Mutations in a nanobody designed against a tail connector protein

Target, the tail connector protein: MIEDVGTIITGATGYSVPPEDESLLKYLWDSEGVRIKNDTNHDEVPEELDGLQTRRAAAQYIKLKKKAILGDEGVQVAKSIKEGDVSVELTGETDSERLDFLYGIWMDDRGETACFRRLRW

Starting nanobody, numbered sequentially rather than by an antibody scheme: QVQLQESGGGLVQAGGSLRLSCVASGRTSSILASVWFRQAPGKERKFVAAIGDEKTYYAESVKGRFTISRDNAKNTVHLQMNSLKPEDTAVYYCHSFFRGDPPDYWGKGTQVTVSS

All structures and binding outcomes here were computed, and none was measured experimentally.

1. G100S, in CDR3, was predicted to leave complex formation essentially unaffected and was not kept. Gly100 had no steady contact, and the serine only grazed target Arg35. Binder His95 gained contact with target Leu64, without evident benefit.

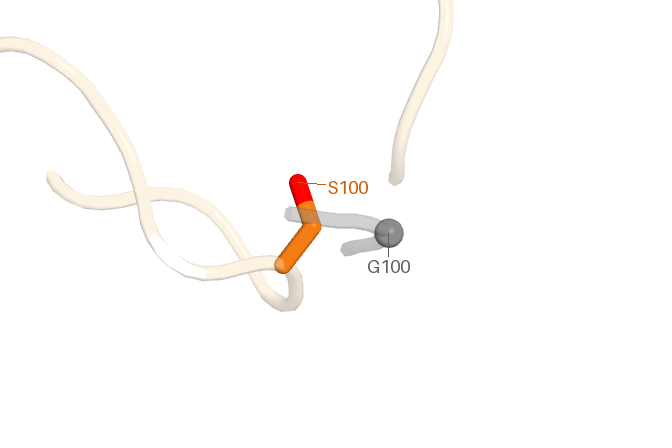
G100S with the old binder overlaid on the new pose and no target residue near enough to draw; close-ups show old side chains gray, new ones orange and target residues blue. These views use one predicted model apiece and draw its polar contacts as dashes; the text follows the consensus of the predictions, so the two can differ.

2. The computed consequence of I51W+D104T was a loss of binding. In CDR2, tryptophan merely brushed target Tyr27, as isoleucine had, and CDR3 position 104 made no steady contact with either side chain. The contacts did not explain the loss.

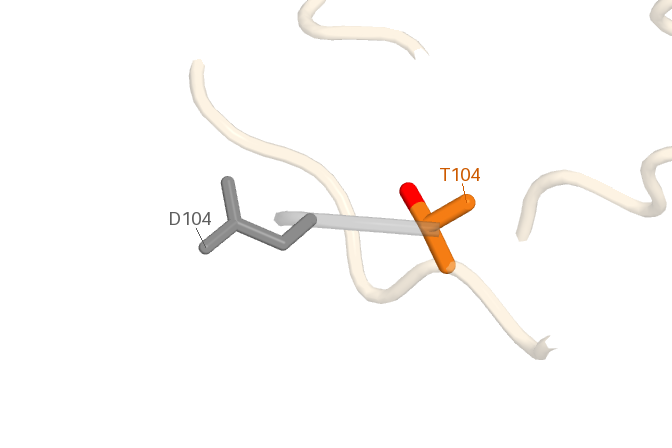
D104T with the old binder overlaid on the new pose and no target residue near enough to draw.

3. The Y57V mutant was expected to bind far more weakly than the best design so far. Tyr57, in CDR2, had lain against target Lys26 and Tyr27 and hydrogen-bonded to Asp30. Valine lacks both the ring and the hydroxyl, which may explain why the complex could no longer be modelled reliably.

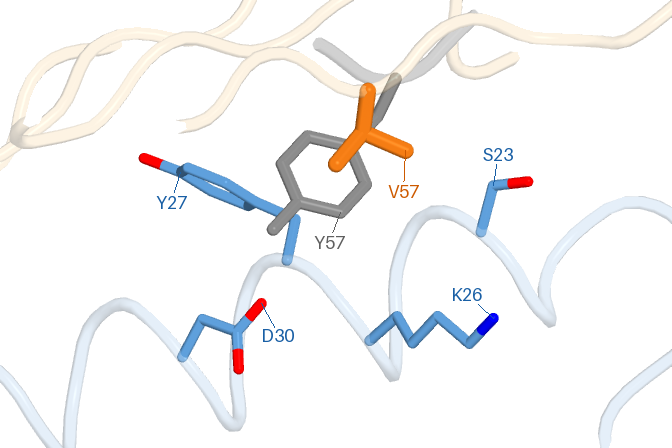
Y57V with target Ser23, Lys26, Tyr27 and Asp30.

4. D53N, in CDR2, appeared in the predictions to boost binding and became the best design so far. Asp53 had grazed target Val34, whereas the asparagine had no steady partner. The pose shifted, parting binder Ala33 from target Tyr27 and binder Arg99 from target Asn38. Removing a negative charge may have suited this acidic target, but no new contact accounted for the gain.

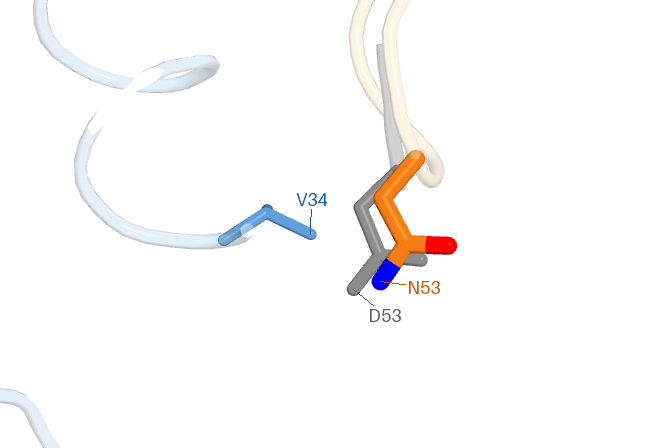
D53N with target Val34.

5. K55R+P102G weakened predicted binding and was dropped. In CDR2, arginine preserved the salt bridge that lysine had made with target Asp30. In CDR3, glycine skimmed target Lys63 just as proline had. Neither contact revealed a cause.

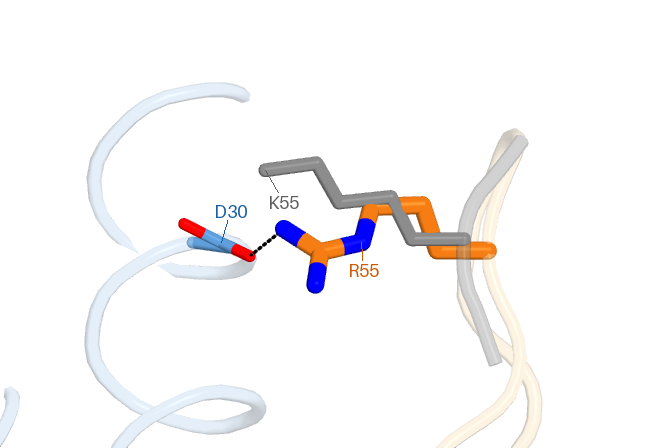
K55R with target Asp30.

6. I51L+F97L was predicted to disfavor complex formation. Position 51 lost its faint touch on target Tyr27. In CDR3, Phe97 had spanned target Tyr27, Leu28 and Leu64, while leucine reached only Tyr27. Poorer coverage of this hydrophobic patch may have contributed, despite a new backbone hydrogen bond from binder Gly100 to target Arg35.

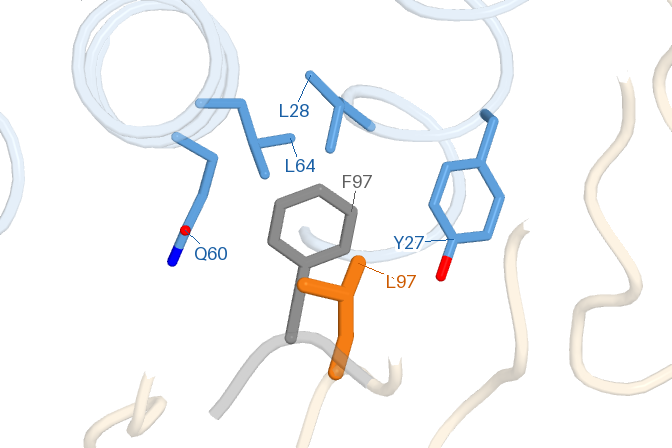
F97L with target Tyr27, Leu28, Gln60 and Leu64.

7. For I51V+F97D+R99Y, the computed result was a gain in binding, and this became the best design so far. Val51 remained marginal to target Tyr27. Asp97 traded the phenylalanine's hydrophobic contacts for a hydrogen bond to Tyr27, so nonpolar bulk was evidently not essential there. In CDR3, Arg99 had rested on target Arg35 and Met107, and tyrosine kept only Arg35. Replacing a positive side chain beside an arginine could have eased repulsion, although no single mutation could be credited.

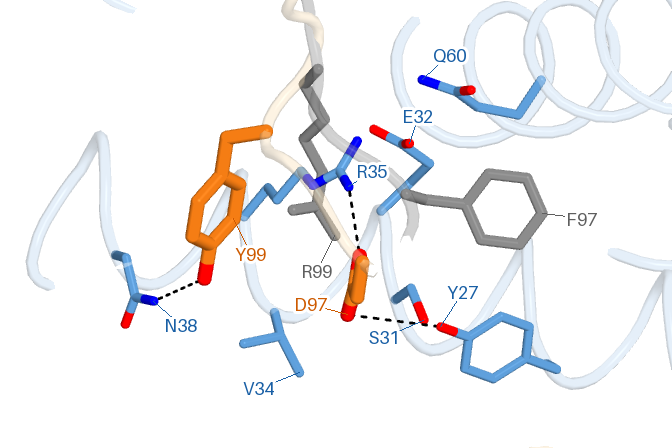
R99Y and F97D with target residues including Tyr27, Ser31, Val34 and Arg35.

8. The A50D mutant was expected to bind far less well than the best design so far, and it yielded no dependable pose. Ala50, in CDR2, had sat against target Tyr27. A larger, charged side chain was probably costly to fit and strip of water beside that ring.

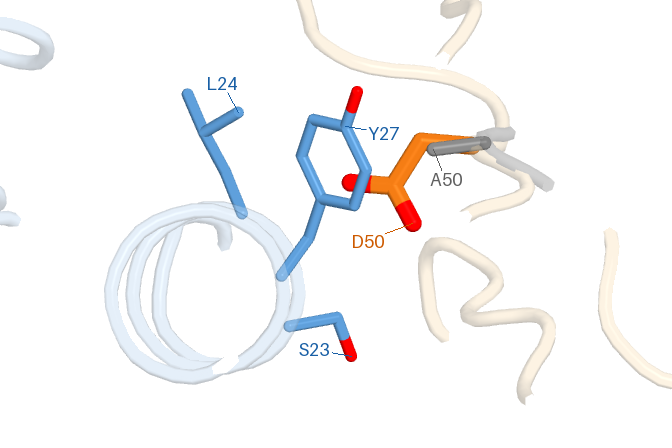
A50D overlaid on the earlier design's pose, with target Ser23, Leu24 and Tyr27.

9. V35I+Y99G+G100T appeared about neutral in the predictions and was not kept. In CDR1, isoleucine maintained the valine's contact with target Tyr27. Gly99 gave up the tyrosine's close fit against target Arg35, only skimming it, Gln60 and Tyr103. Thr100 met target Met107, and binder Ser34 gained a hydrogen bond to target Tyr27, so gains and losses may have cancelled.

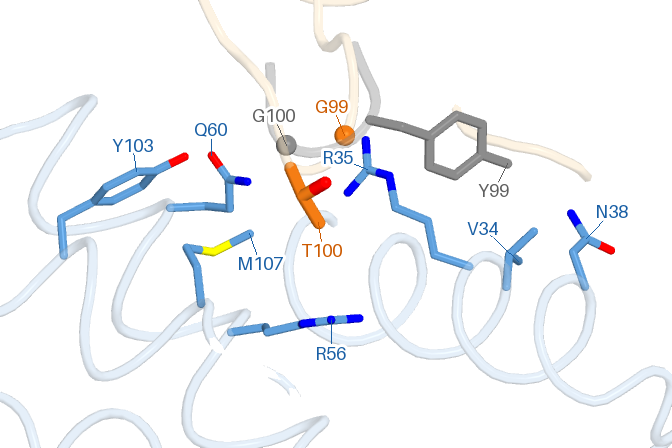
Y99G and G100T with target residues including Arg35, Gln60, Tyr103 and Met107.

10. Y57R greatly weakened predicted binding and left the pose uncertain. Tyr57 had lain along target Lys26, Tyr27 and Asp30, hydrogen-bonding to the last. Arginine could in principle pair with Asp30, but it presumably replaced the ring poorly and brought positive charge near Lys26.

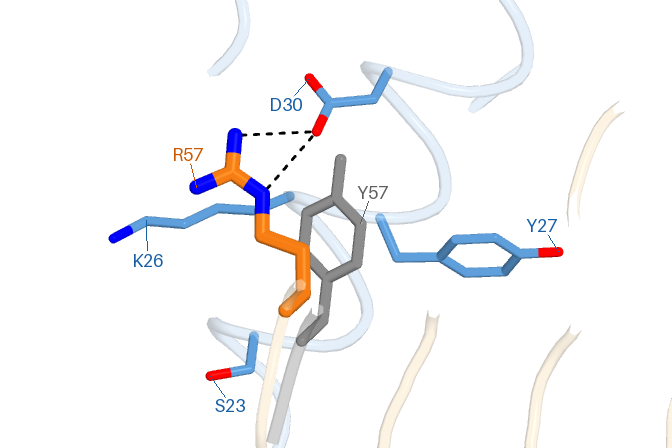
Y57R with target Ser23, Lys26, Tyr27 and Asp30.

11. K55R+Y57I+Y58T, all in CDR2, was predicted to disfavor complex formation strongly, and no reliable pose emerged. Lys55 had formed a salt bridge with target Asp30 while lying near the like-charged Lys26, and the Tyr58 backbone had hydrogen-bonded to target Ser23. Loss of the Tyr57 ring and hydroxyl was the likeliest cause, given the earlier single mutants.

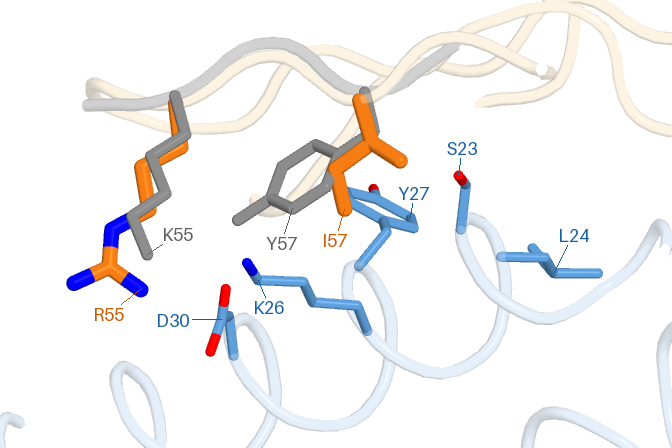
Y57I and K55R overlaid on the earlier design's pose, with target Ser23, Leu24, Lys26, Tyr27 and Asp30.

12. With K55R+P102G, the computed consequence was a gain in binding, giving a new best design so far. Arg55 lost the salt bridge to target Asp30 and stayed near Lys26, while Gly102 lost the proline's light touch on target Lys63. Elsewhere, binder Lys46 met target Glu20, binder Asp101 formed a salt bridge with target Arg35, and binder Phe98 lost its backbone hydrogen bond to that arginine. The same pair had fared worse in mutant 5, before I51V+F97D+R99Y was present. Glycine's flexibility may have let the altered CDR3 settle differently, though the two mutations were never separated.

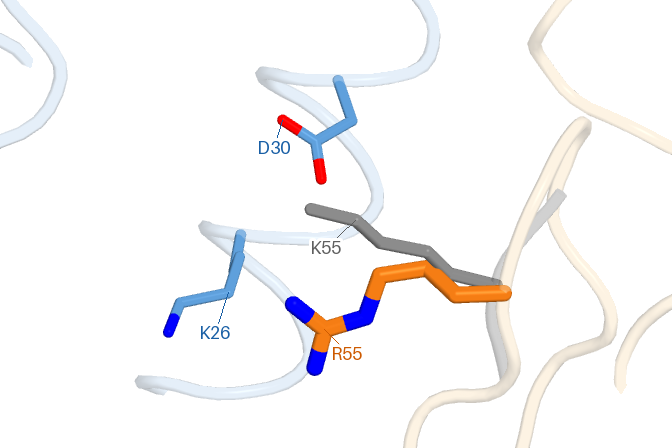
K55R with target Lys26 and Asp30.

13. The D97W mutant was expected to bind far more weakly than the best design so far and could not be placed with confidence. Asp97 had by then only grazed target Tyr27, while binder Phe98 covered target Tyr27, Leu28 and Leu64. A bulky indole may have crowded this arrangement or disturbed the loop.

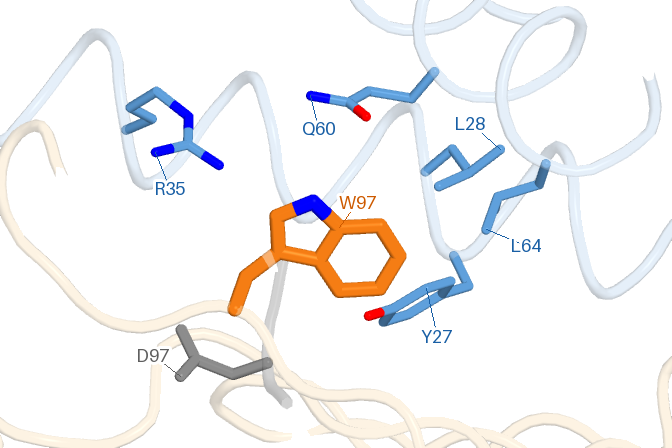
D97W with target Tyr27, Leu28, Arg35, Gln60 and Leu64.

14. Y57M appeared in the predictions to compromise binding severely, with no trustworthy pose. Methionine is long and nonpolar, but it probably could replace neither the flat ring against target Lys26 and Tyr27 nor the hydrogen bond to Asp30.

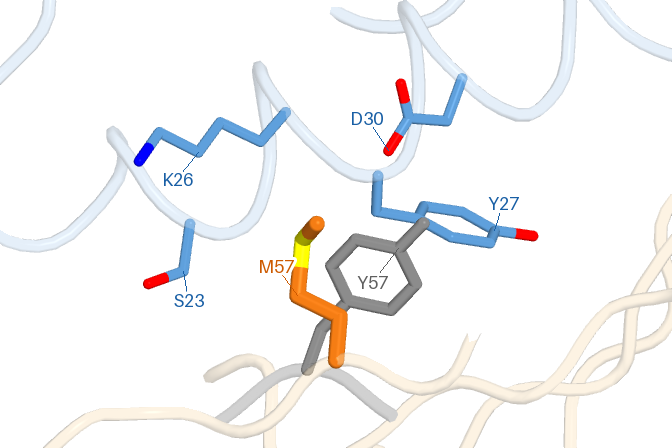
Y57M with target Ser23, Lys26, Tyr27 and Asp30.

15. Y57I+F98L+Y99E sharply weakened predicted binding. Ile57 still met target Lys26 and Tyr27 but lost Asp30. In CDR3, Leu98 surrendered the phenylalanine's hold on target Tyr27, Leu28 and Leu64, and its backbone hydrogen bond moved from Tyr27 to Arg35. Glu99 lost the tyrosine's contacts with target Ser31 and Val34. Binder Phe37, Lys46 and Asn53 also lost partners. New polar links, from binder Arg55 to target Asp30 and binder Asp97 to target Tyr27, apparently could not offset the missing rings.

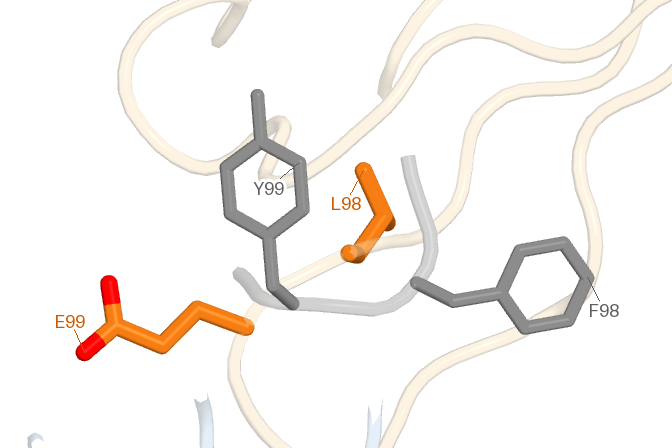
F98L and Y99E with the old binder overlaid on the new pose and no target residue near enough to draw.

16. N53T+F98W+D104N was predicted to disfavor complex formation. Thr53 only brushed target Val34, against which the asparagine had come to rest. Trp98, perhaps too large for the phenylalanine's site, made no steady contact. Asn104 still touched target Lys63 but lacked the charge for the aspartate's salt bridge. Binder Lys46 lost target Glu20, while binder Phe37 and His95 gained target Leu24 and Leu64, respectively. Any of the mutations could have contributed.

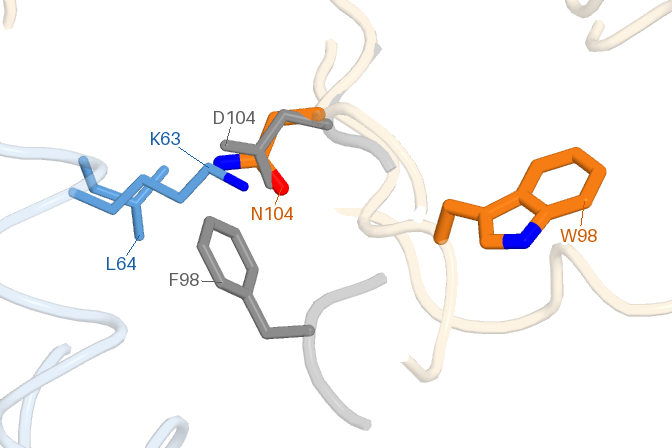
F98W and D104N with the old binder overlaid on the new pose, beside target Lys63 and Leu64.

17. The computed consequence of V51I+R55K+D97F, which restored starting residues, was a large loss of binding. Ile51 lost the valine's faint touch on target Tyr27, Lys55 regained the salt bridge to target Asp30, and Phe97 lay against target Tyr27 and Arg35. Binder Leu32, Ala33 and Tyr99 gained contacts, but Lys46 and Asn53 lost theirs, and Phe98 lost its backbone hydrogen bond to target Tyr27. As with D97W, a large ring at 97 may have disturbed the remodelled loop, although it was not tested alone here.

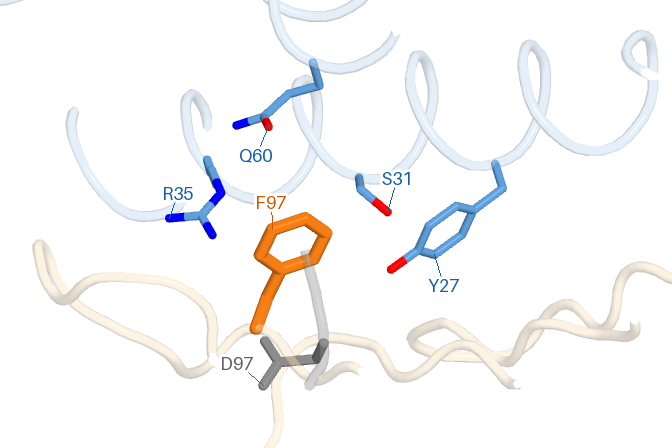
D97F with target Tyr27, Ser31, Arg35 and Gln60.

The best design overall was mutant 12, carrying I51V+D53N+K55R+F97D+R99Y+P102G. It had a confidently modelled interface and was predicted to bind far better than the start.

Final nanobody: QVQLQESGGGLVQAGGSLRLSCVASGRTSSILASVWFRQAPGKERKFVAAVGNERTYYAESVKGRFTISRDNAKNTVHLQMNSLKPEDTAVYYCHSDFYGDGPDYWGKGTQVTVSS

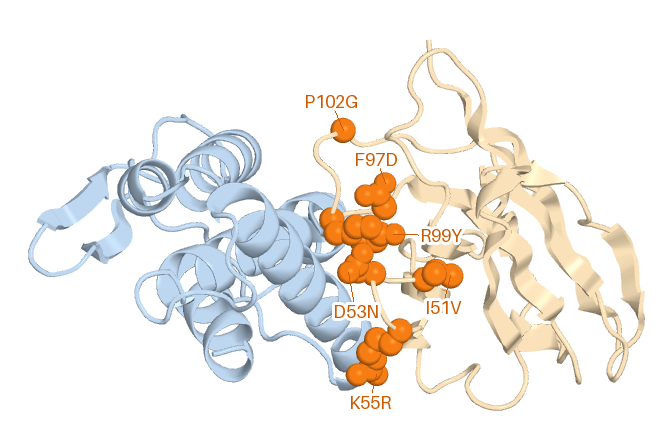
The final complex, with the target pale blue, the binder pale orange and side chains that differ from the start as orange spheres.

The predictions favored a binder that surrounded Tyr27 on the target's helical surface. Binder position 57 needed tyrosine, lying against target Lys26 and Tyr27 and hydrogen-bonding to Asp30; every replacement tried came with a large predicted loss. Binder Phe98 covered target Tyr27, Leu28 and Leu64, and mutants carrying leucine or tryptophan there fared worse, though always alongside other mutations. Small nonpolar Ala50 and aliphatic Val35 of the binder also met Tyr27. Framework Phe47 covered target Ser23 and Leu24, and framework Phe37 and Trp106 met target Leu64, but these were never varied.

Around this core, the favored design paired binder Lys46 with target Glu20, binder Asp101 with target Arg35, and binder Asp104 with target Lys63. It had neutral Asn53 beside target Val34, and Tyr99 over target Ser31 and Val34. The predictions argued against aspartate at binder positions 50 and 53 and, in the final loop, against a large aromatic residue at 97. A salt bridge from binder position 55 to target Asp30 was dispensable, and K55R+P102G was favored only once I51V+F97D+R99Y was in place.